Researcher: The target is 6-O-methylguanine-DNA methyltransferase from Debaryomycetaceae. Target sequence: MRLTDESKAFHFGVYSIVFQIPYGKVTSYGHIAYLLNKPQNSRQVGSSLKHCSFIISQLNENLDPSNSDWLNVNELPWWRVVSSSGKISPREANGQYIQRDKLLQENVAVSEGHMVDMDEYGWFPEDINY
The starting antibody, heavy and light chains: VH: QVQLKQSDAELVKPGASVKISCKASGYNFTQYLLHWVKQKPEQGLDWIGYILPNSGKAKYNEKFKDKVTLTADKSSSTASMHLNSLTSEDSAVYFCKRDEYGISYWGQGTTLTVSS VL: DILMTQSHKFMSTSVGDRVSITCKASQDIEDVLAWYQQKPGRSPKVLIYSASTRHTGVPDRFTGSGSGTDFTLTISNVQSEDLTDYFCQQLFTLEDTFGVGTKLELK

A model of the two together, with the target as the first chain:
Amino acid sequence: MRLTDESKAFHFGVYSIVFQIPYGKVTSYGHIAYLLNKPQNSRQVGSSLKHCSFIISQLNENLDPSNSDWLNVNELPWWRVVSSSGKISPREANGQYIQRDKLLQENVAVSEGHMVDMDEYGWFPEDINY
Amino acid sequence: QVQLKQSDAELVKPGASVKISCKASGYNFTQYLLHWVKQKPEQGLDWIGYILPNSGKAKYNEKFKDKVTLTADKSSSTASMHLNSLTSEDSAVYFCKRDEYGISYWGQGTTLTVSS
Amino acid sequence: DILMTQSHKFMSTSVGDRVSITCKASQDIEDVLAWYQQKPGRSPKVLIYSASTRHTGVPDRFTGSGSGTDFTLTISNVQSEDLTDYFCQQLFTLEDTFGVGTKLELK
């Protein structure tokens, strides 16, 4: 499927913001959408992260890894994004436990209900450069 | 096999301090929270708090925050609970526990008796 | 804070009977609830986790049901060794909370 220039800009913005989430912190899909000035697009943020391997391959097309716009999908800290309530999204095949384990490795506590305390671990800047 | 082995029973005098330990084996000590729970004889269970063993960061139930300090030693896979200024109200069995996929693994318990 | 309420501290029964112990959460905890059996001087033993999943080695006369806020542990064909303490625990949040327990006694 072909990505439009506007769609590519949206996805690049999502990944740029996600790369800036501090170690040991989380943010929400809705807050990323807010930072992009697209506050109704939290589902599209989730879709962007779900399909990040394909979308990043399209964004990297004709770019060399030395280019400043080149994105390393293997370093994208996707696990630092949760719902506004702190819930880890349901995932196929133990995906919630993979995200839980990555968060615990960063000293972010996760309950057996897959909940993160957003008051303690939340990162919610009012604006950001991306 | 997951195992949590706690230190032996303690008999101490009021005003003293005590350390109760919990040695973990059979899993990666830093990948799971460790909880502490108090049970007085013939009574319910009170959650004391948890520790993140990798960082040593802990969170406490409000009623225990001035009584208890939780620590963890990654090199020995041992968590410890320090209780200060002991009174008869601190006499109880203390458990460490670790949760995994909805299942809790409990230590055998450590009986603390505070007696004059 | 989530409160876990067991409405009966004591229940009387006879060997061979069917008994149901209830637990109510003050808010929706999905199915993230465990049932424990505890004999005097022993650590709690998991009977049921995820509200309805029987732990390995637990007899099939123990069944768990419910979700959300209302949960039930049912013991069919009660045996003499079942006459002990039972309590629930929610694991939905990081602040563990427990029911006060129900003691099952011989009638």

Modeller: Every structure and binding effect discussed here is computed from structural models; none has been measured. Residues are numbered sequentially along each chain.

Researcher: What does heavy-chain L52I/N54Q/Y101R do to the binder's affinity for the target?

Modeller: It is predicted to raise it, so this mutant becomes the parent sequence. Positions 52 and 54 sit in CDR-H2, and 101 in CDR-H3. L52 packs against the target's N107 and A109; I52 packs against L104 and N107. N54 loses its hydrogen bond to N107, and Q54 finds no steady partner. R101 keeps what Y101 had: packing on Y97 and a backbone hydrogen bond to E112. The contacts alone don't explain the gain, though a positive charge near acidic E112 may contribute.

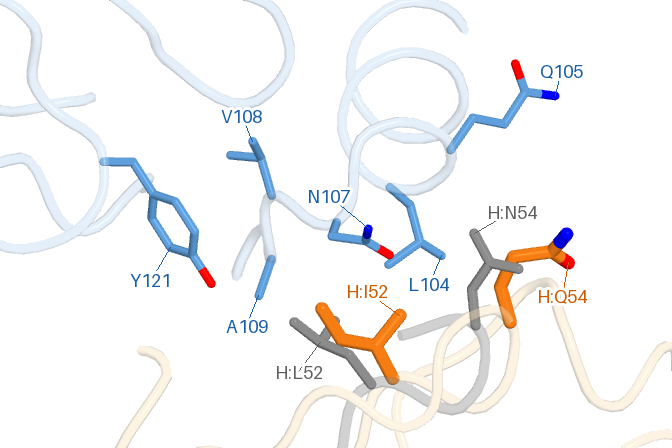
Heavy-chain L52I and N54Q near the target's L104, N107 and A109, with old side chains in gray, new ones in orange and target residues in blue. These views use one predicted model apiece and draw its polar contacts as dashes; the text counts only contacts that most of the models share.

Researcher: Does binding get better or worse with heavy-chain K59R plus light-chain L91Y/F92Y?

Modeller: Much worse, according to the prediction, so the parent sequence stays. In CDR-H2, K59 forms salt bridges with the target's D117 and E120; R59 keeps only the one to D117. In CDR-L3, L91 pairs backbone to backbone with E112 and G113, and Y91 loses that pairing while still packing there. F92 gives up its backbone hydrogen bond to S111 and its packing on G113 and M115. The whole pose shifts. Tyrosine's added polarity probably suits the nonpolar contact with M115 poorly, but the three changes can't be separated.

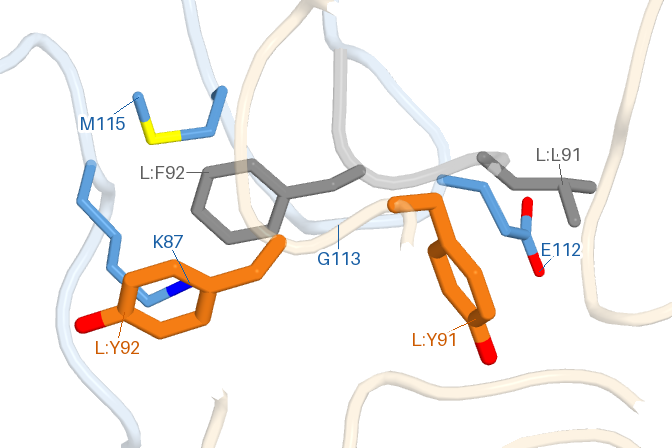
Light-chain L91Y and F92Y beside the target's K87, E112, G113 and M115.

Researcher: True or false: the mutant with heavy-chain D99N and light-chain L91F would outperform the parent sequence in binding the target.

Modeller: False; the two are predicted to tie, and the parent sequence is kept. N99, in CDR-H3, packs on the target's E112 just as D99 does. F91, in CDR-L3, keeps the backbone pairing with E112 and G113 as well as the packing on E112. Phenylalanine is nonpolar like leucine, which probably helps it fit here.

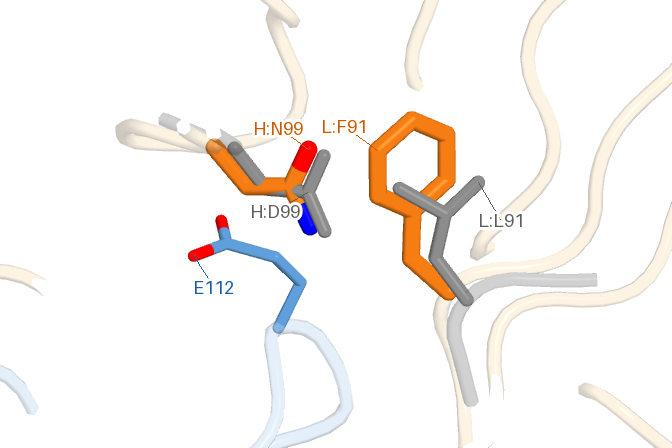
Heavy-chain D99N and light-chain L91F around the target's E112.

Researcher: What does heavy-chain K57E/K59F/R101W do to affinity?

Modeller: It is predicted to lower it drastically, and the parent sequence remains. The model can't place this mutant reliably, so only the old contacts can be described. K57 has a salt bridge to the target's E120, a side-chain hydrogen bond to the backbone of N107, and packing on Y121. K59 bridges D117 and E120, while R101 packs on Y97 and bonds through its backbone to E112. Glutamate at 57 would put a negative charge beside acidic E120, a likely source of repulsion, though the other two changes may matter as much.

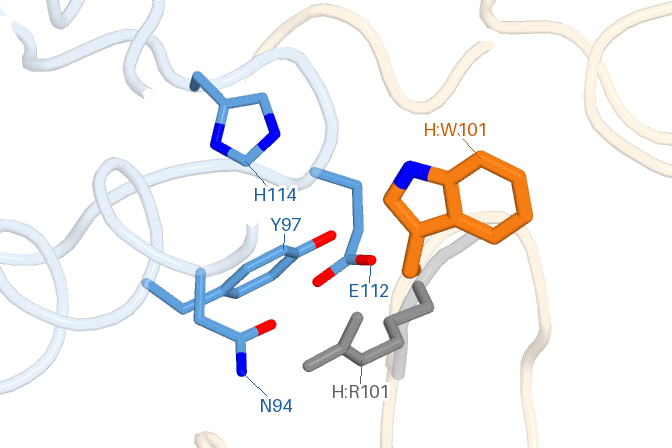
Heavy-chain R101W, laid onto the parent's pose, near the target's N94, Y97 and E112.

Researcher: And light-chain T93I/L94T: better or worse binding?

Modeller: Better, by prediction, and this mutant becomes the parent sequence. Both positions are in CDR-L3. Residue 93 only grazes the target's S111, before and after. T94 packs on A109, V110 and S111, exactly as L94 does. The contacts therefore don't explain the gain, and nothing shows which change brings it.

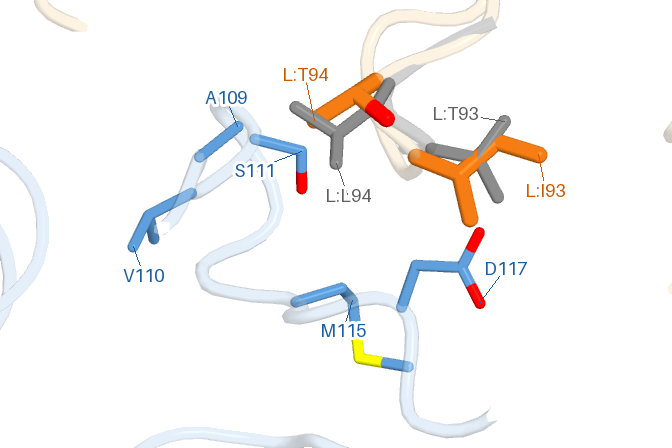
Light-chain T93I and L94T near the target's A109, V110 and S111.

Researcher: True or false: heavy-chain Y50D/G102R with light-chain I93V would outperform the parent sequence.

Modeller: False; it is predicted to underperform, so the parent sequence stands. In CDR-H2, Y50 packs on the target's A109 and hydrogen-bonds to Y121, whereas D50 holds nothing steadily. R102, in CDR-H3, keeps glycine's backbone hydrogen bond to E112, and V93 grazes S111 as I93 does. Light-chain T94 also loses its packing on A109 and V110. A small, charged aspartate probably can't stand in for tyrosine's broad ring.

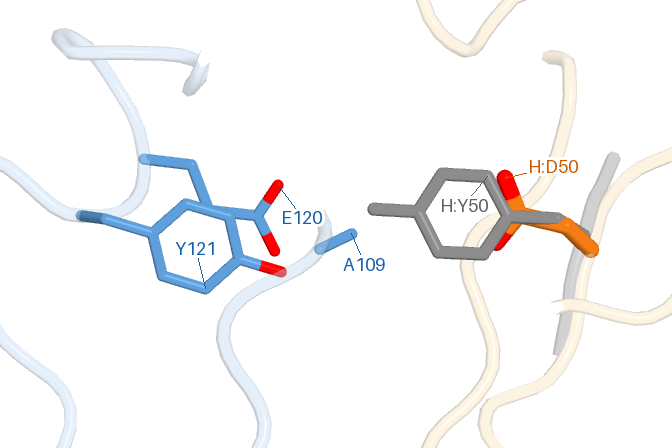
Heavy-chain Y50D near the target's A109, E120 and Y121.

Researcher: What does a positive charge at 50 do? Take heavy-chain Y50R/K57R/G102D.

Modeller: This mutant is predicted to bind far more weakly, and the parent sequence is unchanged. R50 does gain a salt bridge to the target's E120 and keeps the hydrogen bond to Y121, but it loses the packing on A109. R57 comes close to E120 without holding K57's salt bridge. D102 loses the backbone hydrogen bond to E112. Elsewhere, I52 leaves L104 and R101 leaves Y97. Aspartate at 102 probably suffers from sitting near E112, another negative charge.

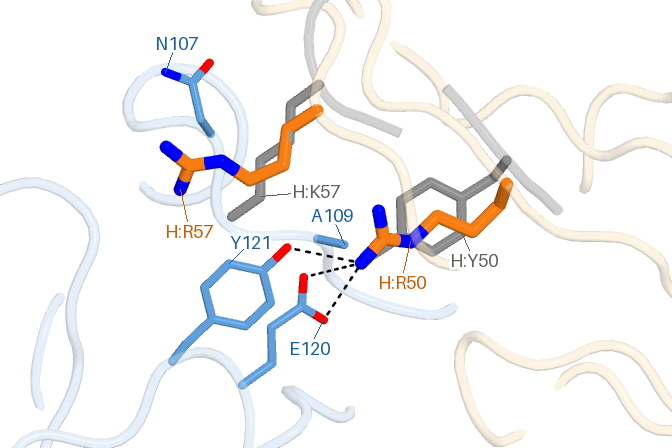
Heavy-chain Y50R and K57R near the target's N107, A109, E120 and Y121.

Researcher: Does binding improve or suffer with heavy-chain Y32E/E100P and light-chain L91M?

Modeller: It suffers badly in the prediction, and the parent sequence holds. No reliable pose emerges. In the parent, Y32 of CDR-H1 lies only loosely against the target's R100 and L104, and E100 of CDR-H3 just reaches E112. L91 has the more substantial role, pairing with the backbone of E112 and G113. Methionine is nonpolar too, so its chemistry doesn't obviously account for the loss, and the contacts don't single out a culprit.

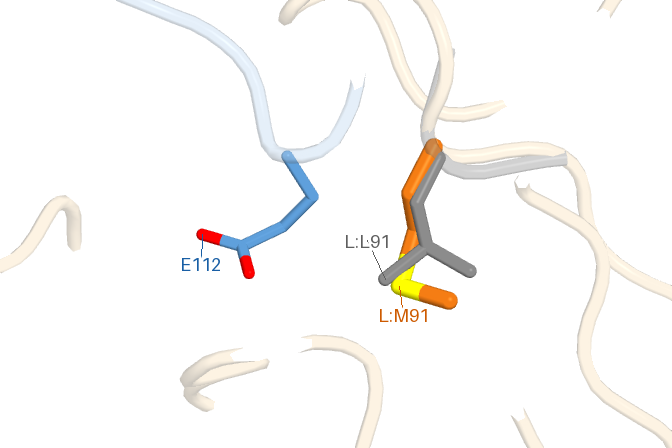
Light-chain L91M, laid onto the parent's pose, near the target's E112.

Researcher: True or false: heavy-chain Y50F/S55N/R101D would outperform the parent sequence.

Modeller: False; it is predicted to fall far short, and the parent sequence stays. Again the mutant has no dependable pose. What is at stake is Y50's packing on the target's A109 and hydrogen bond to Y121, S55's hydrogen bond to N107, and R101's contacts: a hydrogen bond to N94, packing on Y97 and a backbone bond to E112. Aspartate at 101 swaps a positive charge for a negative one near E112, which is probably unfavorable, though the blame may be shared.

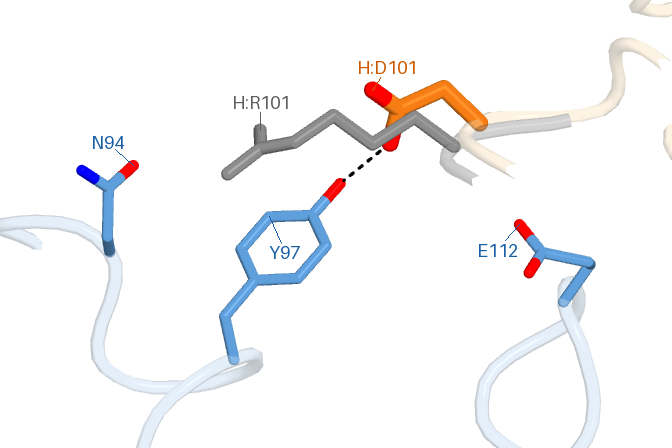
Heavy-chain R101D near the target's N94, Y97 and E112.

Researcher: What does heavy-chain Q54N/R101Y do to affinity?

Modeller: It is predicted to lower it, so the parent sequence is retained. Q54's side chain now hydrogen-bonds to the backbone of the target's Q105; N54 merely brushes Q105 and N107. Y101 keeps the packing on Y97 and the backbone bond to E112 but loses the hydrogen bond to N94. S55 gains packing on N107, while I52 loses L104. Asparagine is shorter than glutamine, so it probably falls short of Q105.

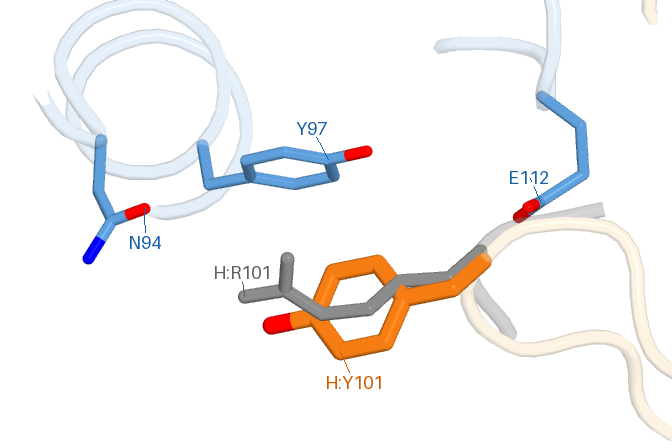
Heavy-chain R101Y near the target's N94, Y97 and E112.

Researcher: Better or worse with heavy-chain Y32I and light-chain F92W/T94N?

Modeller: Worse, most likely, and the parent sequence stays. W92 looks good by itself: it keeps F92's packing on the target's G113 and M115 and the backbone bond to S111, and adds packing on K87. N94, however, retains only S111 from T94's three contacts, and I32 no longer reaches R100. Heavy-chain E100 gains a salt bridge to R100, but Q31's backbone bond to R100 and Y50's bond to Y121 disappear. Isoleucine lacks tyrosine's aromatic ring, which may partly explain the weaker hold near R100.

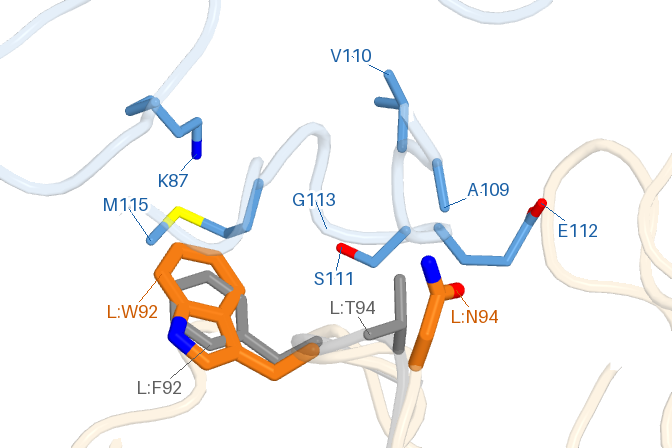
Light-chain F92W and T94N near the target's K87, S111, G113 and M115.

Researcher: True or false: heavy-chain I52R/G102R would outperform the parent sequence.

Modeller: False; a large loss is predicted, and the parent sequence remains. The model finds no trustworthy pose. In the parent, I52 packs on the target's L104 and N107, and G102 makes a backbone hydrogen bond to E112. A long, charged arginine is probably a poor replacement for isoleucine against nonpolar L104, although G102R could also contribute.

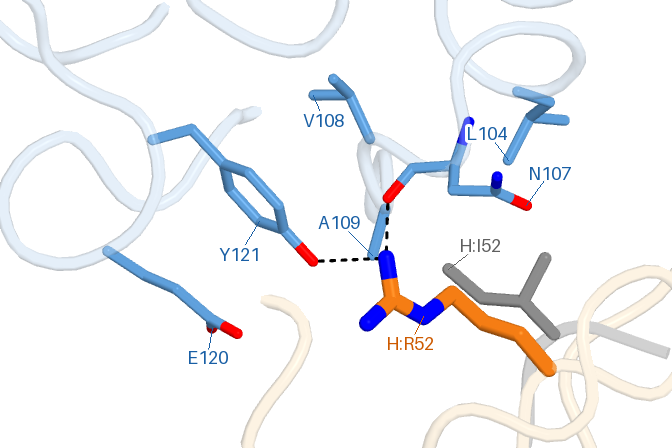
Heavy-chain I52R near the target's L104, N107 and A109.

Researcher: What does heavy-chain Q54T with light-chain F92T/I93Q do to affinity?

Modeller: It is predicted to lower it sharply, leaving the parent sequence in place. T54 trades the bond to the target's Q105 for one to N107. T92 keeps the backbone bond to S111 but loses all packing on G113 and M115. Q93 still only skims the surface, and light-chain V32 lets go of E112. Threonine is probably too small to replace phenylalanine's ring.

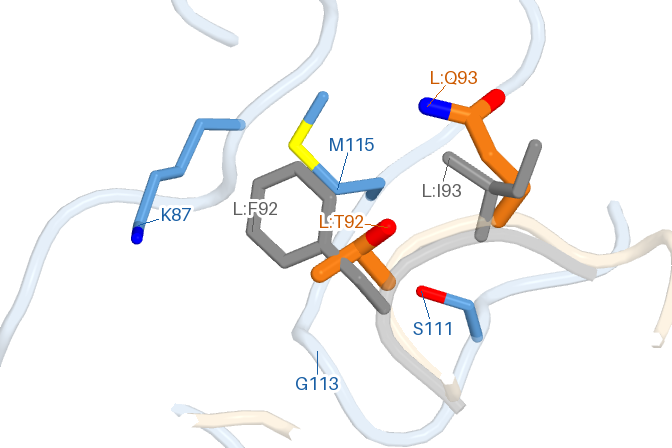
Light-chain F92T and I93Q near the target's S111, G113 and M115.

Researcher: Better or worse with heavy-chain Q31S/S55A and light-chain D96E?

Modeller: Better, by prediction, and this mutant becomes the parent sequence. S31 keeps the backbone hydrogen bond to the target's R100. A55 packs on N107 instead of hydrogen-bonding to it, and E96 just touches E112. Meanwhile Y50 loses its bond to Y121, T94 loses A109 and V110, and D99 now sits near like-charged E112. These contacts don't account for the improvement.

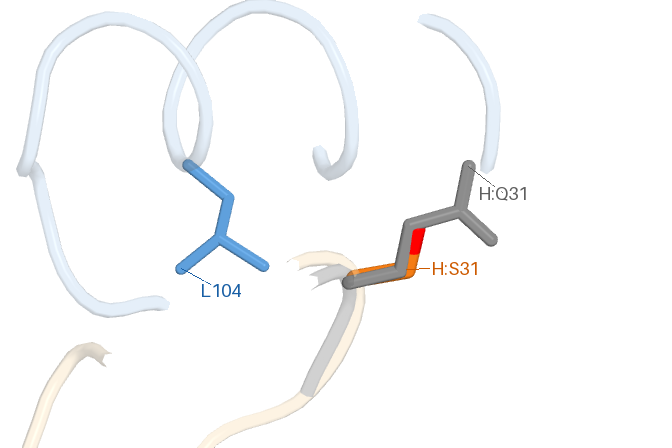
Heavy-chain Q31S near the target's L104.

Researcher: True or false: heavy-chain Y50F/R101V with light-chain L91V would outperform the parent sequence.

Modeller: False; it is predicted to be far weaker, and the parent sequence stays. F50 packs on the target's A109 as Y50 does. V101 keeps Y97 and the backbone bond to E112 but drops the hydrogen bond to N94. V91 keeps its backbone bond to G113 and loses the one to E112. Valine's nonpolar side chain can't replace arginine's polar contact with N94, a plausible part of the loss.

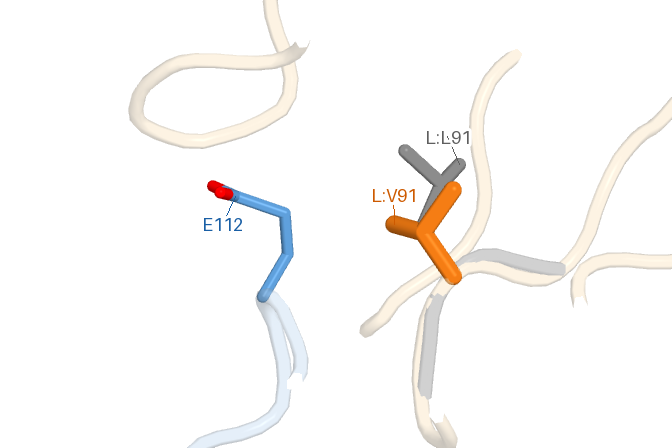
Light-chain L91V near the target's E112.

Researcher: Which sequence comes out on top?

Modeller: The parent sequence carrying heavy-chain Q31S/L52I/N54Q/S55A/Y101R and light-chain T93I/L94T/D96E, predicted to bind far better than the start: VH: QVQLKQSDAELVKPGASVKISCKASGYNFTSYLLHWVKQKPEQGLDWIGYIIPQAGKAKYNEKFKDKVTLTADKSSSTASMHLNSLTSEDSAVYFCKRDERGISYWGQGTTLTVSS VL: DILMTQSHKFMSTSVGDRVSITCKASQDIEDVLAWYQQKPGRSPKVLIYSASTRHTGVPDRFTGSGSGTDFTLTISNVQSEDLTDYFCQQLFITEETFGVGTKLELK

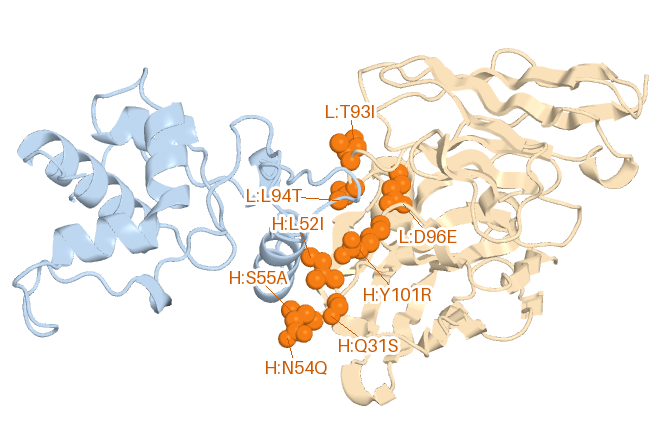
The whole complex, with the target in pale blue, the binder in pale orange and the changed side chains as orange spheres.

Researcher: So what does this target want from a binder?

Modeller: The predictions favor positive charge facing the target's acidic D117 and E120: lysine at heavy-chain 57 and 59. Arginine did no better at either position, always alongside other changes. At heavy-chain 101, arginine is favored near N94, Y97 and E112; tryptophan, aspartate, tyrosine and valine all appear in weaker mutants.

Around L104, N107 and A109, they favor a compact nonpolar residue at heavy-chain 52 and tyrosine at 50. Glycine at 102 looks worth keeping, with aspartate the clearest risk.

On the light chain, leucine or phenylalanine at 91 fits the backbone pairing with E112 and G113, and phenylalanine at 92 suits G113 and M115. Positions 93 and 94 accept isoleucine and threonine.

What to avoid, then, is negative charge near E112 and E120, and polar or undersized replacements at the nonpolar contacts. Most changes were tried together, so these are leanings, not isolated effects.